# Nanobody variants at a loop-rich surface of ChpC

Target, the chemosensory pili system protein ChpC from Aquisalimonas: MPESDGAIRSLLLPLDDAYLLLPGTVVAEVVGYTTPQPPALDGAPEWLLGTVAWRGQQVPCVAFEALNGQTLGAPGTRARTVVLKALGSRSGMPYIALRTRGIPRLINVERDGIEPLDEPDALGPAVREAVLAHGEPALIPDMDYLETQTHRLLGD

Starting nanobody (VHH): QVQLQESGGGLVQAGGSLRLSCTTSGFIFGLVVLSWFRQAPGEEREFVGEIDWAGRPLRYADSVKGRFTISRDNAKNTFYLQMNSLKTEDTAVYYCARRFQSYDESVSEEYYGPWGQGTQVTVSS

A model of the two together, with the target as the first chain:
């Protein structure tokens, strides 16, 4: 264990307007984007893109920007599906996928490499904080909000 | 919806100055790179310049360096193009855009958008 090293291996997930910053331990896999199967639920919110088949199961796929109250964009030509571990639930929803604009970047976040980014506008309900991560603007997601909102739509 | 609305265009004499504005909605303004493009009739849309989230100019097209300045006001969700020493060659419709994340130094139009109606700048001799 390094005595002075508080670095956390993390990923910057490119969204339309910003990176989403996540610890690497939350990410199960990054795969090529395929159009999710649309939800069967009538009146499903725009941010629930549907489900994707991954490792023999159906994983809900979410457009984080739309969950956060931003405009839902079309997928970019380099879009990816990033499968996340759902850590706070015993709900039968072990994974949630996000659509990203491109390939996540690996970044080691050092002890003093995170600074608050004062943003005068509201960040949205799915974002806990805006930061500079080694000079890169990034959003720290509220993972509990993401998991709770998605779980409600899947039922018991 | 993401919207960018250009304004401030008009008719100006060569050697004159004009300031364009771009107001925005539908994205988190303080996190993005913002850019100006222009398009003369019958031409492809041409990159003019761009500015990062901290208000630092990243680059300008060679044809406008020293004459044009980009600035931003994050409190107003607005950014600007100050155009000085205007030339007849600057006549174009001017567009603002946000740059999508996935920055790769290219100024290809696929990395920007959406595009609004633009604002006409006409420079007379």
């Amino acid at each position: 264990m390094p005595e002075s090293d508080g670095a956390i291996r993390s990923l910057l997930l490119p969204l339309d307007d910003a990176y989403l910053l996540l610890p690497g331990t939350v990410v199960a896999e990054v795969v090529g984007y395929t159009t999710p199967q649309p939800p069967a639920l009538d009146g499903a919110p725009e941010w629930l893109l549907g489900t994707v088949a991954w490792r023999g199961q159906q994983v809900p796929c979410v457009a984080f920007e739309a969950l956060n109250g931003q405009t839902l964009g079309a997928p970019g030509t380099r879009a990816r599906t990033v499968v996340l571990k759902a850590l706070g639930s015993r709900s039968g929803m072990p994974y949630i996928a996000l659509r990203t604009r491109g390939i996540p970047r690996l970044i080691n976040v050092e002890r003093d490499g995170i600074e608050p980014l004062d943003e005068p506008d509201a960040l949205g309900p799915a974002v806990r904080e805006a930061v500079l991560a080694h000079g890169e603007p990034a959003l720290i997601p509220d993972m509990d909000y993401l998991e709770t909102q998605t779980h409600r739509l899947l039922g018991d | 919806q993401v919207q960018l609305q250009e304004s401030g265009g008009g008719l100006v004499q060569a050697g004159g100055s004009l300031r364009l504005s771009c107001t925005t909605s539908g994205f988190i303004f303080g996190l993005v790179v913002l850019s100006w493009f222009r398009q003369a009739p019958g031409e492809e849309r041409e990159f003019v310049g761009e500015i990062d989230w901290a208000g630092r100019p990243l680059r300008y097209a060679d044809s406008v360096k020293g004459r044009f300045t980009i600035s931003r006001d994050n409190a107003k969700n607005t950014f600007y193009l100050q155009m000085n020493s205007l030339k007849t060659e600057d006549t174009a419709v001017y567009y603002c855009a946000r740059r999508f994340q996935s920055y790769d130094e290219s100024v290809s139009e696929e990395y920007y958008g959406p595009w609004g109606q633009g604002t006409q700048v006409t420079v007379s001799s």

The site centred on ChpC residues P14 to Y19, which include a loop bearing the acidic pair D16 and D17. Around it lay the target's Q70 and T71, its basic R78 and R101, and a mixed acidic and hydrophobic surface that included E119, D121, L132 and P137. CDR1 and CDR3 of the nanobody shared the acidic loop, while CDR2 covered the hydrophobic patch. Residues are numbered sequentially along each chain, not by an antibody scheme.

All structures and changes in binding were computed by structure prediction, and none was measured experimentally. Each design was built on, and compared with, the best variant up to that point, termed the template.

## CDR3 at the acidic loop and nearby arginines

Q101I left predicted affinity about the same. Like glutamine, isoleucine rested against ChpC P14, A18 and Y19 and made a main-chain hydrogen bond to the D16 backbone. It added contacts with target D17 and R101, while binder F27 lost its contact with D17. The glutamine amide therefore seemed dispensable, and the starting sequence remained the template.

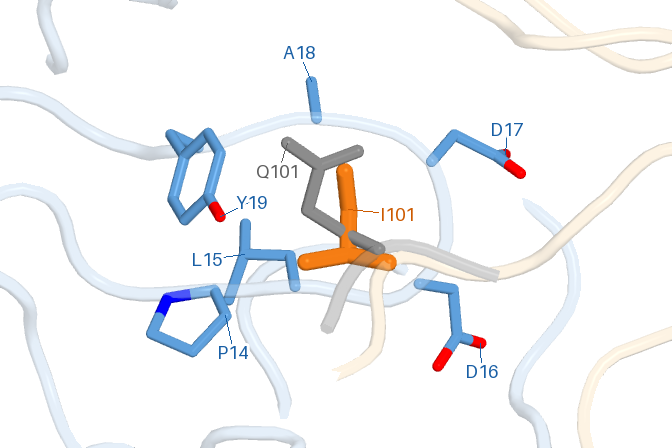
Q101I beside ChpC P14 to Y19, with the old side chain in gray, the new one in orange and target residues in blue. Here and below, any dashes link polar atoms that lie close in one sampled model; the text follows the consensus of the predictions, so the two can differ.

F100E was expected to reduce affinity. The phenylalanine had lain against target D16 and R101, whereas the glutamate variant could not be placed reliably. A carboxylate might pair with the arginine, but it would also approach the aspartate and would lack the ring's broad packing surface.

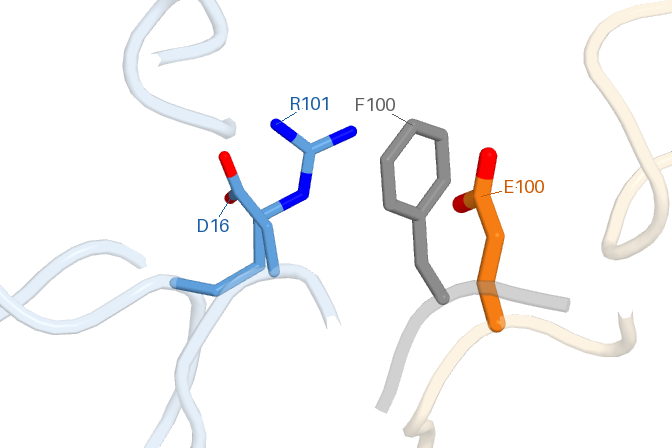
F100E with target residues D16 and R101.

With D104N, the nanobody was predicted to bind more weakly. The aspartate had formed a salt bridge with ChpC R78, and the variant's position was uncertain. Because asparagine preserves size while removing charge, the result suggested that the ion pair contributed in this template.

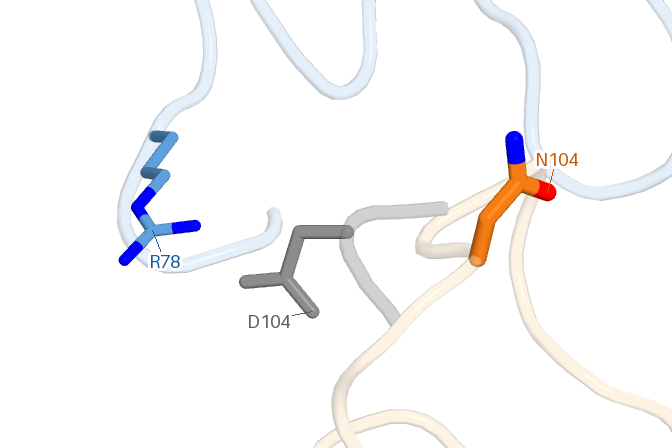
D104N near ChpC R78, with the variant superimposed on the template's pose.

The modelled interface deteriorated sharply with Q101W. Glutamine had fitted against target P14, A18 and Y19, but no dependable arrangement emerged for tryptophan. The indole was probably too large for a position where the two backbones came within hydrogen-bonding distance.

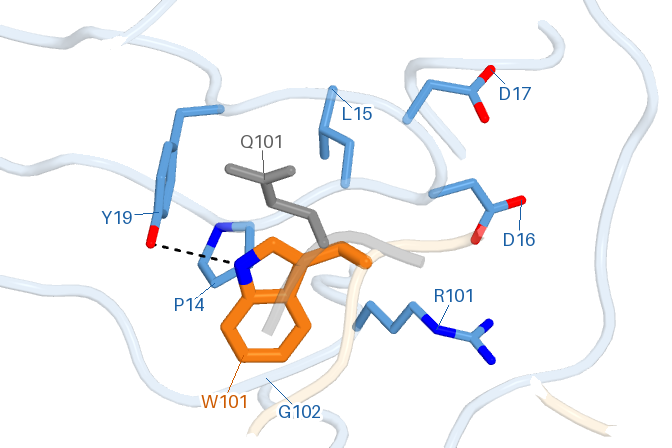
Q101W among ChpC P14 to D17, Y19, R101 and G102.

## CDR1 and its neighbouring loops

F27N was predicted to weaken binding greatly. The ring had touched target D17, and the asparagine variant gave no well-defined complex. That contact alone hardly explained the effect, since Q101I had lost it without penalty. The phenylalanine may also have supported the shape of CDR1.

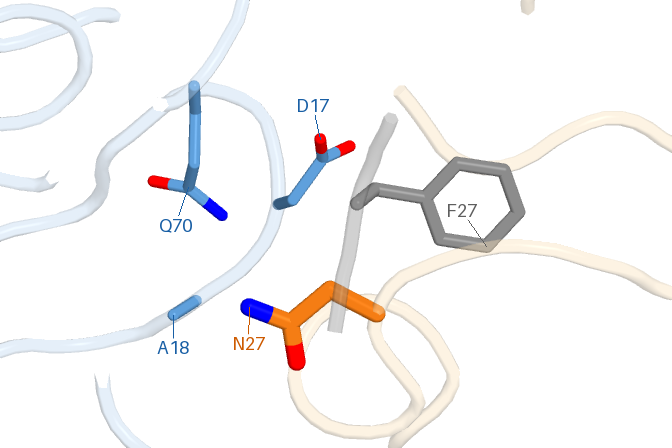
F27N with ChpC D17, A18 and Q70.

I28P/W53H/Q101S was predicted to bind more tightly and became the template. At position 28, proline exchanged isoleucine's contacts with target Q70 and E119 for D17, D121 and A122. Histidine kept ChpC P137 but gave up tryptophan's reach to L117 and L132. Serine preserved glutamine's contacts and added hydrogen bonds to the target backbone at L15 and A18, as a short hydroxyl side chain can do within a tight loop. The gain could not be assigned to any one mutation.

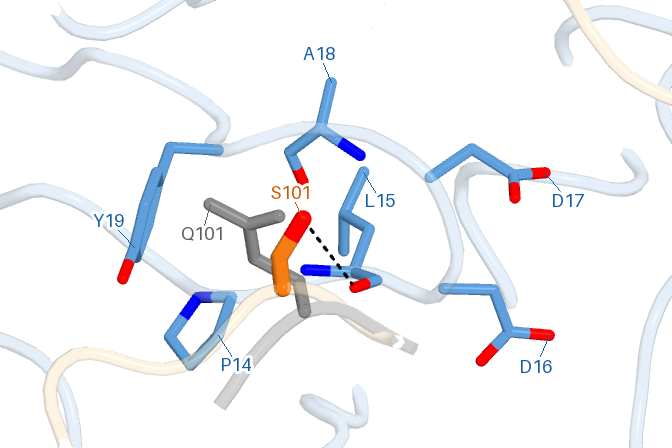
The Q101S component of the triple mutation, beside target P14 to Y19.

For G30I/H53T/Y103R, a large reduction in affinity was expected. In the template, G30 had grazed ChpC E119, H53 had met P137, and Y103 had lain against R105. The variant could not be positioned with confidence. Crowding at 30, loss of the ring at 53 and repulsion between the new arginine and target R105 were all plausible, but could not be separated.

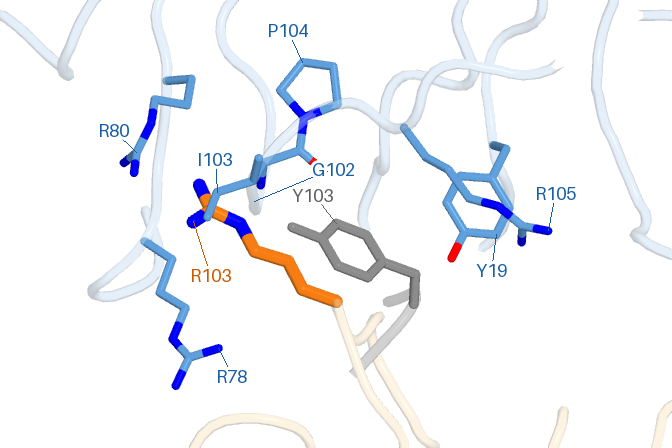
Y103R overlaid on the template's pose, near ChpC Y19, R78, R80 and G102 to R105.

## The CDR2 patch and the CDR3 contacts

H53W made no appreciable difference to predicted binding, so histidine was retained. Tryptophan kept the contact with target P137 and added E136, while binder Y111 stopped packing against target R78. Either ring appeared adequate for covering the proline, which suggested that the earlier gain had come from position 28, position 101 or both.

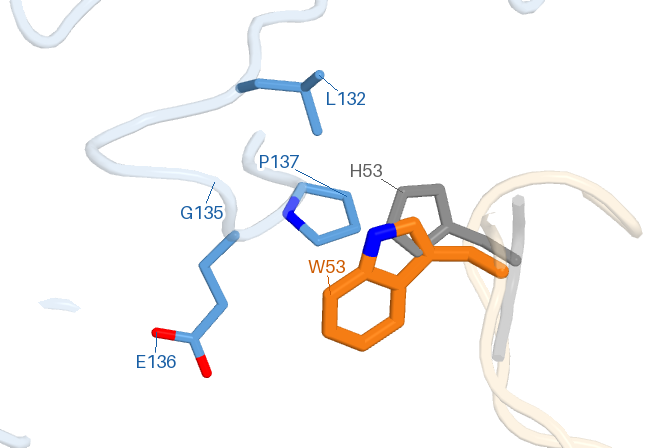
H53W with target L132 and G135 to P137.

R98Y/Y103I/Y111F caused a marked deterioration of the modelled interface. The mutations removed the charge that had paired with ChpC D17, the ring that had rested on R105, and the hydroxyl likely responsible for a hydrogen bond to R78. No trustworthy structure was obtained, and any of these losses might have contributed.

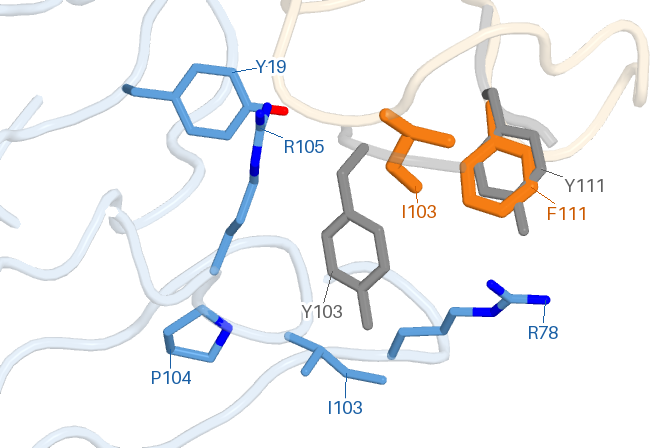
Y103I and Y111F on the template's pose, with ChpC Y19, R78 and I103 to R105.

H53Y lowered the expected affinity. Tyrosine still lay on target P137 and gained a hydrogen bond to the backbone of G135, while binder P28 picked up target E119. These contacts did not account for the decline.

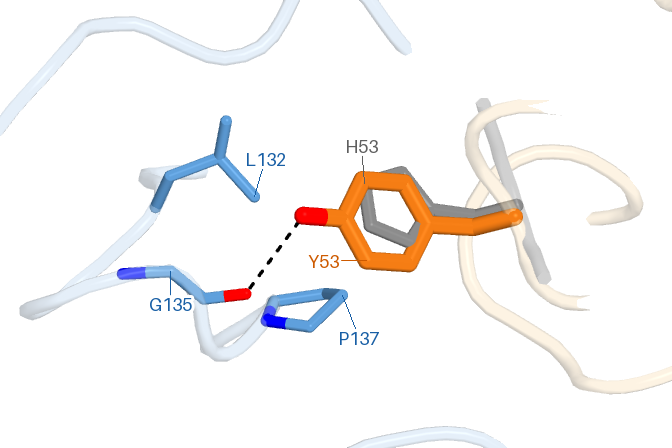
H53Y beside ChpC L132, G135 and P137.

The modelled interface improved with S101P, which was carried forward. Proline gave up serine's hydrogen bonds to target L15, D16 and A18 and sat against D17, A18 and Y19. Binder P28 and L31 also gained contacts with ChpC E119 and P137, respectively. By restricting the backbone, this compact ring may have held CDR3 in a suitable shape, outweighing the lost polar interactions.

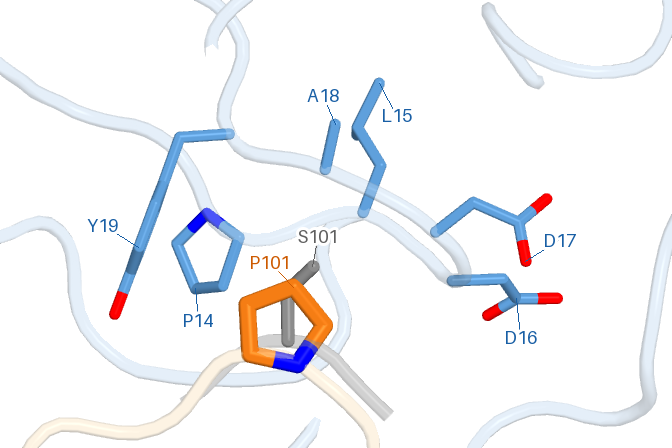
S101P against the ChpC segment from P14 to Y19.

The H53S design was predicted to bind far more weakly. Histidine in this template covered target L132 and P137, whereas serine scarcely reached P137, and binder L31 also lost that contact. The hydrophobic patch seemed to need more surface than serine offered, although the tyrosine result showed that a ring alone was not sufficient.

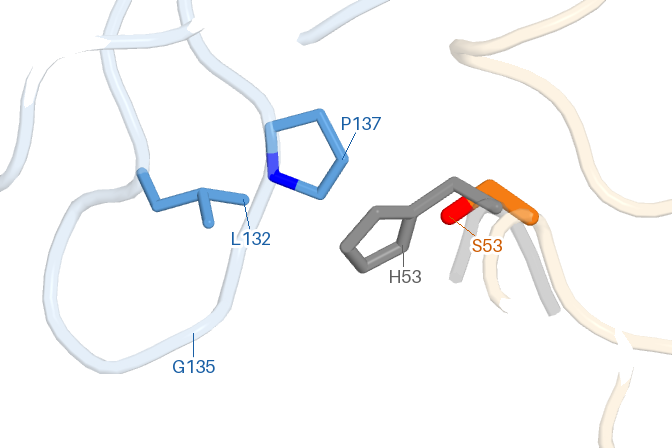
H53S with target L132, G135 and P137.

## CDR1 along the acidic surface

G30P was expected to diminish affinity. Glycine's main-chain hydrogen bond to ChpC E119 gave way to simple packing, and binder V2 and P28 lost contact with target T71 and E119, respectively. Proline has no amide hydrogen to donate and cannot adopt many of glycine's conformations, either of which could explain the cost.

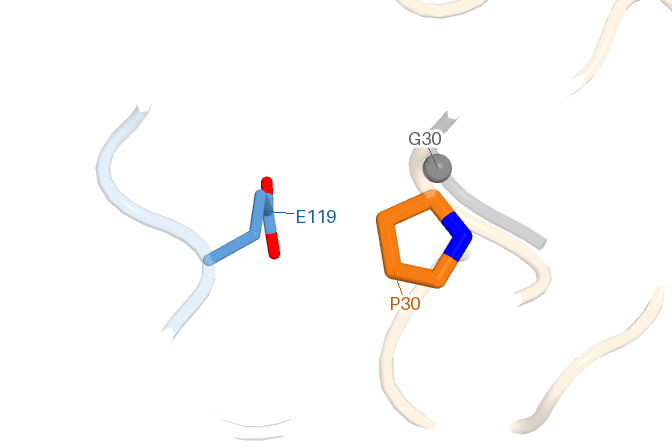
G30P next to ChpC E119.

P28T was expected to enhance affinity and was adopted into the template. Threonine kept proline's packing against target E119, D121 and A122, and formed hydrogen bonds to D17 through its backbone and to D17 and Q70 through its side chain. Nearby, the backbone of binder G26 bonded to target T71, and binder L31 reached D17. These polar surroundings probably rewarded the amide hydrogen and hydroxyl that proline lacked.

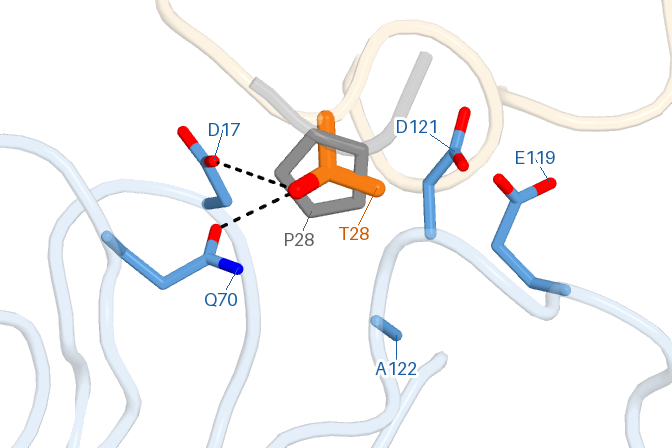
P28T among target D17, Q70, E119, D121 and A122.

## CDR3 and CDR1 around the acidic loop

Predicted affinity fell steeply with F100N. Phenylalanine had spanned ChpC D16 and R101, but asparagine touched only R101. The effect extended to CDR1, where G26 and T28 lost their hydrogen bonds to target T71 and Q70. Together with F100E, this suggested that the large nonpolar ring helped seat the nanobody in a way that smaller polar groups could not.

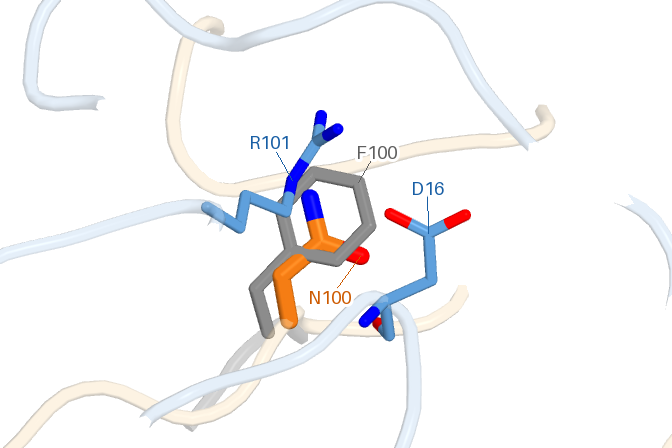
F100N beside ChpC D16 and R101.

With P101W, the modelled interface deteriorated severely. Proline had nestled against target P14, D17, A18 and Y19, and its replacement left the binding geometry unresolved. The result echoed Q101W and again pointed to limited room at this position.

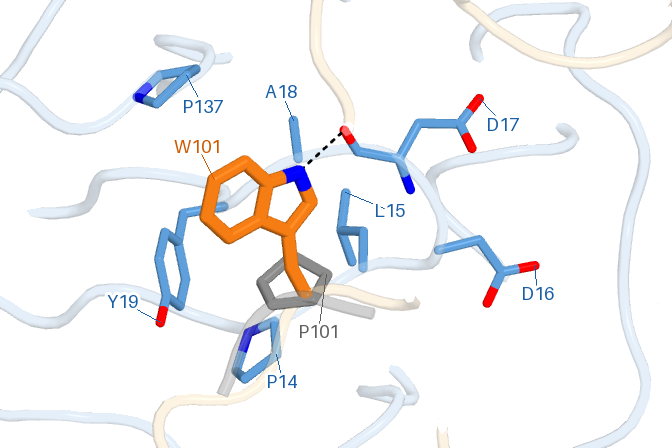
P101W with target P14 to Y19 and P137.

F27K/G30K/F100D was predicted to bind much more weakly. Where F27 and G30 had only brushed ChpC D17 and E119, K27 lay against Q70 and K30 formed a salt bridge with E119. Binder D100 paired with target R101 but lost phenylalanine's contact with D16. Meanwhile, CDR1 hydrogen bonds to target D17, Q70 and T71 were lost, and binder R98 came close to the like-charged target R101. The new ion pairs apparently failed to compensate, though no single mutation could be blamed.

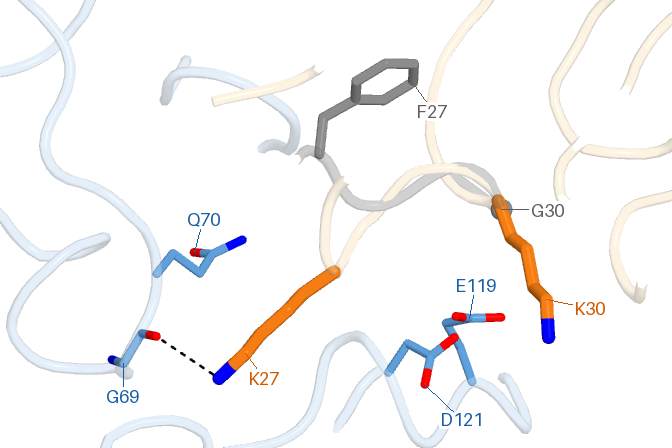
F27K and G30K near ChpC G69, Q70, E119 and D121, with the template superimposed on the variant's pose.

G26T/T28W/F100Y was expected to reduce affinity substantially. T26 lacked glycine's backbone hydrogen bond to target T71. W28 reached ChpC L139 and bonded to the L123 backbone, but merely packed against D17 and Q70, where threonine had made hydrogen bonds. Y100 kept phenylalanine's contacts with target D16 and R101. Disruption of the polar CDR1 contacts was a plausible cause, although a cost from the tyrosine could not be excluded.

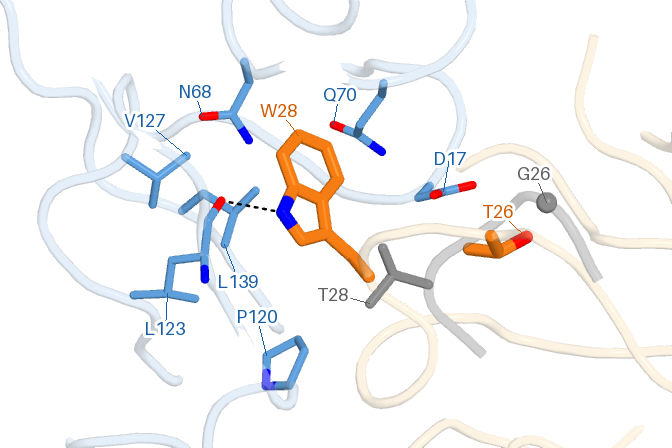
T28W and G26T with target residues including D17, Q70, L123 and L139.

## The interface as a whole

The best design in the series differed from the start by I28T/W53H/Q101P. It was predicted to bind far more tightly than the starting nanobody, and its interface was modelled with confidence.

Its sequence was: QVQLQESGGGLVQAGGSLRLSCTTSGFTFGLVVLSWFRQAPGEEREFVGEIDHAGRPLRYADSVKGRFTISRDNAKNTFYLQMNSLKTEDTAVYYCARRFPSYDESVSEEYYGPWGQGTQVTVSS

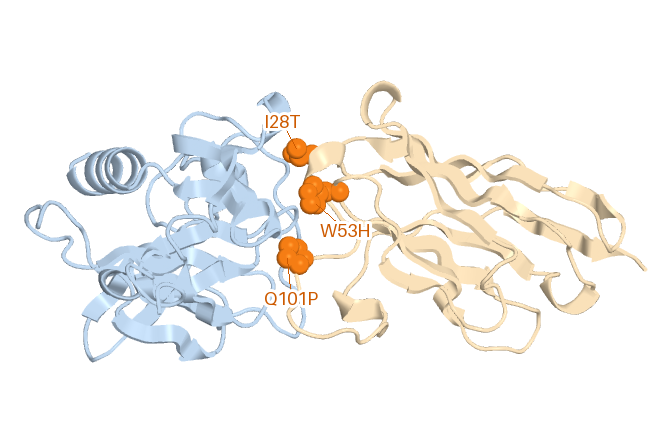
The whole final complex, with ChpC in pale blue, the nanobody in pale orange and side chains that differ from the start as orange spheres.

The predictions favored a binder that held the acidic ChpC loop with both CDR1 and CDR3. In CDR1, this meant a small hydrogen-bonding residue at 28, with threonine engaging target D17 and Q70, while F27 and G30 were best left in place. In CDR3, it meant phenylalanine at 100 across target D16 and R101, and a compact residue at 101, preferably proline. In CDR2, histidine or tryptophan at 53 suited the patch around target P137. The best model also retained the salt bridge from R98 to target D17, placed Y103 against target R105, and met target R78 with E110 and Y111, although none of these binder residues was tested alone.

The predictions disfavored tryptophan at 101, asparagine or glutamate at 100, asparagine at 27, proline at 30, serine or tyrosine at 53 and, in the starting template, loss of the charge at 104. Extra salt bridges or hydrogen bonds did not in themselves ensure tighter predicted binding, which instead favored keeping the aromatic packing and the polar CDR1 network intact.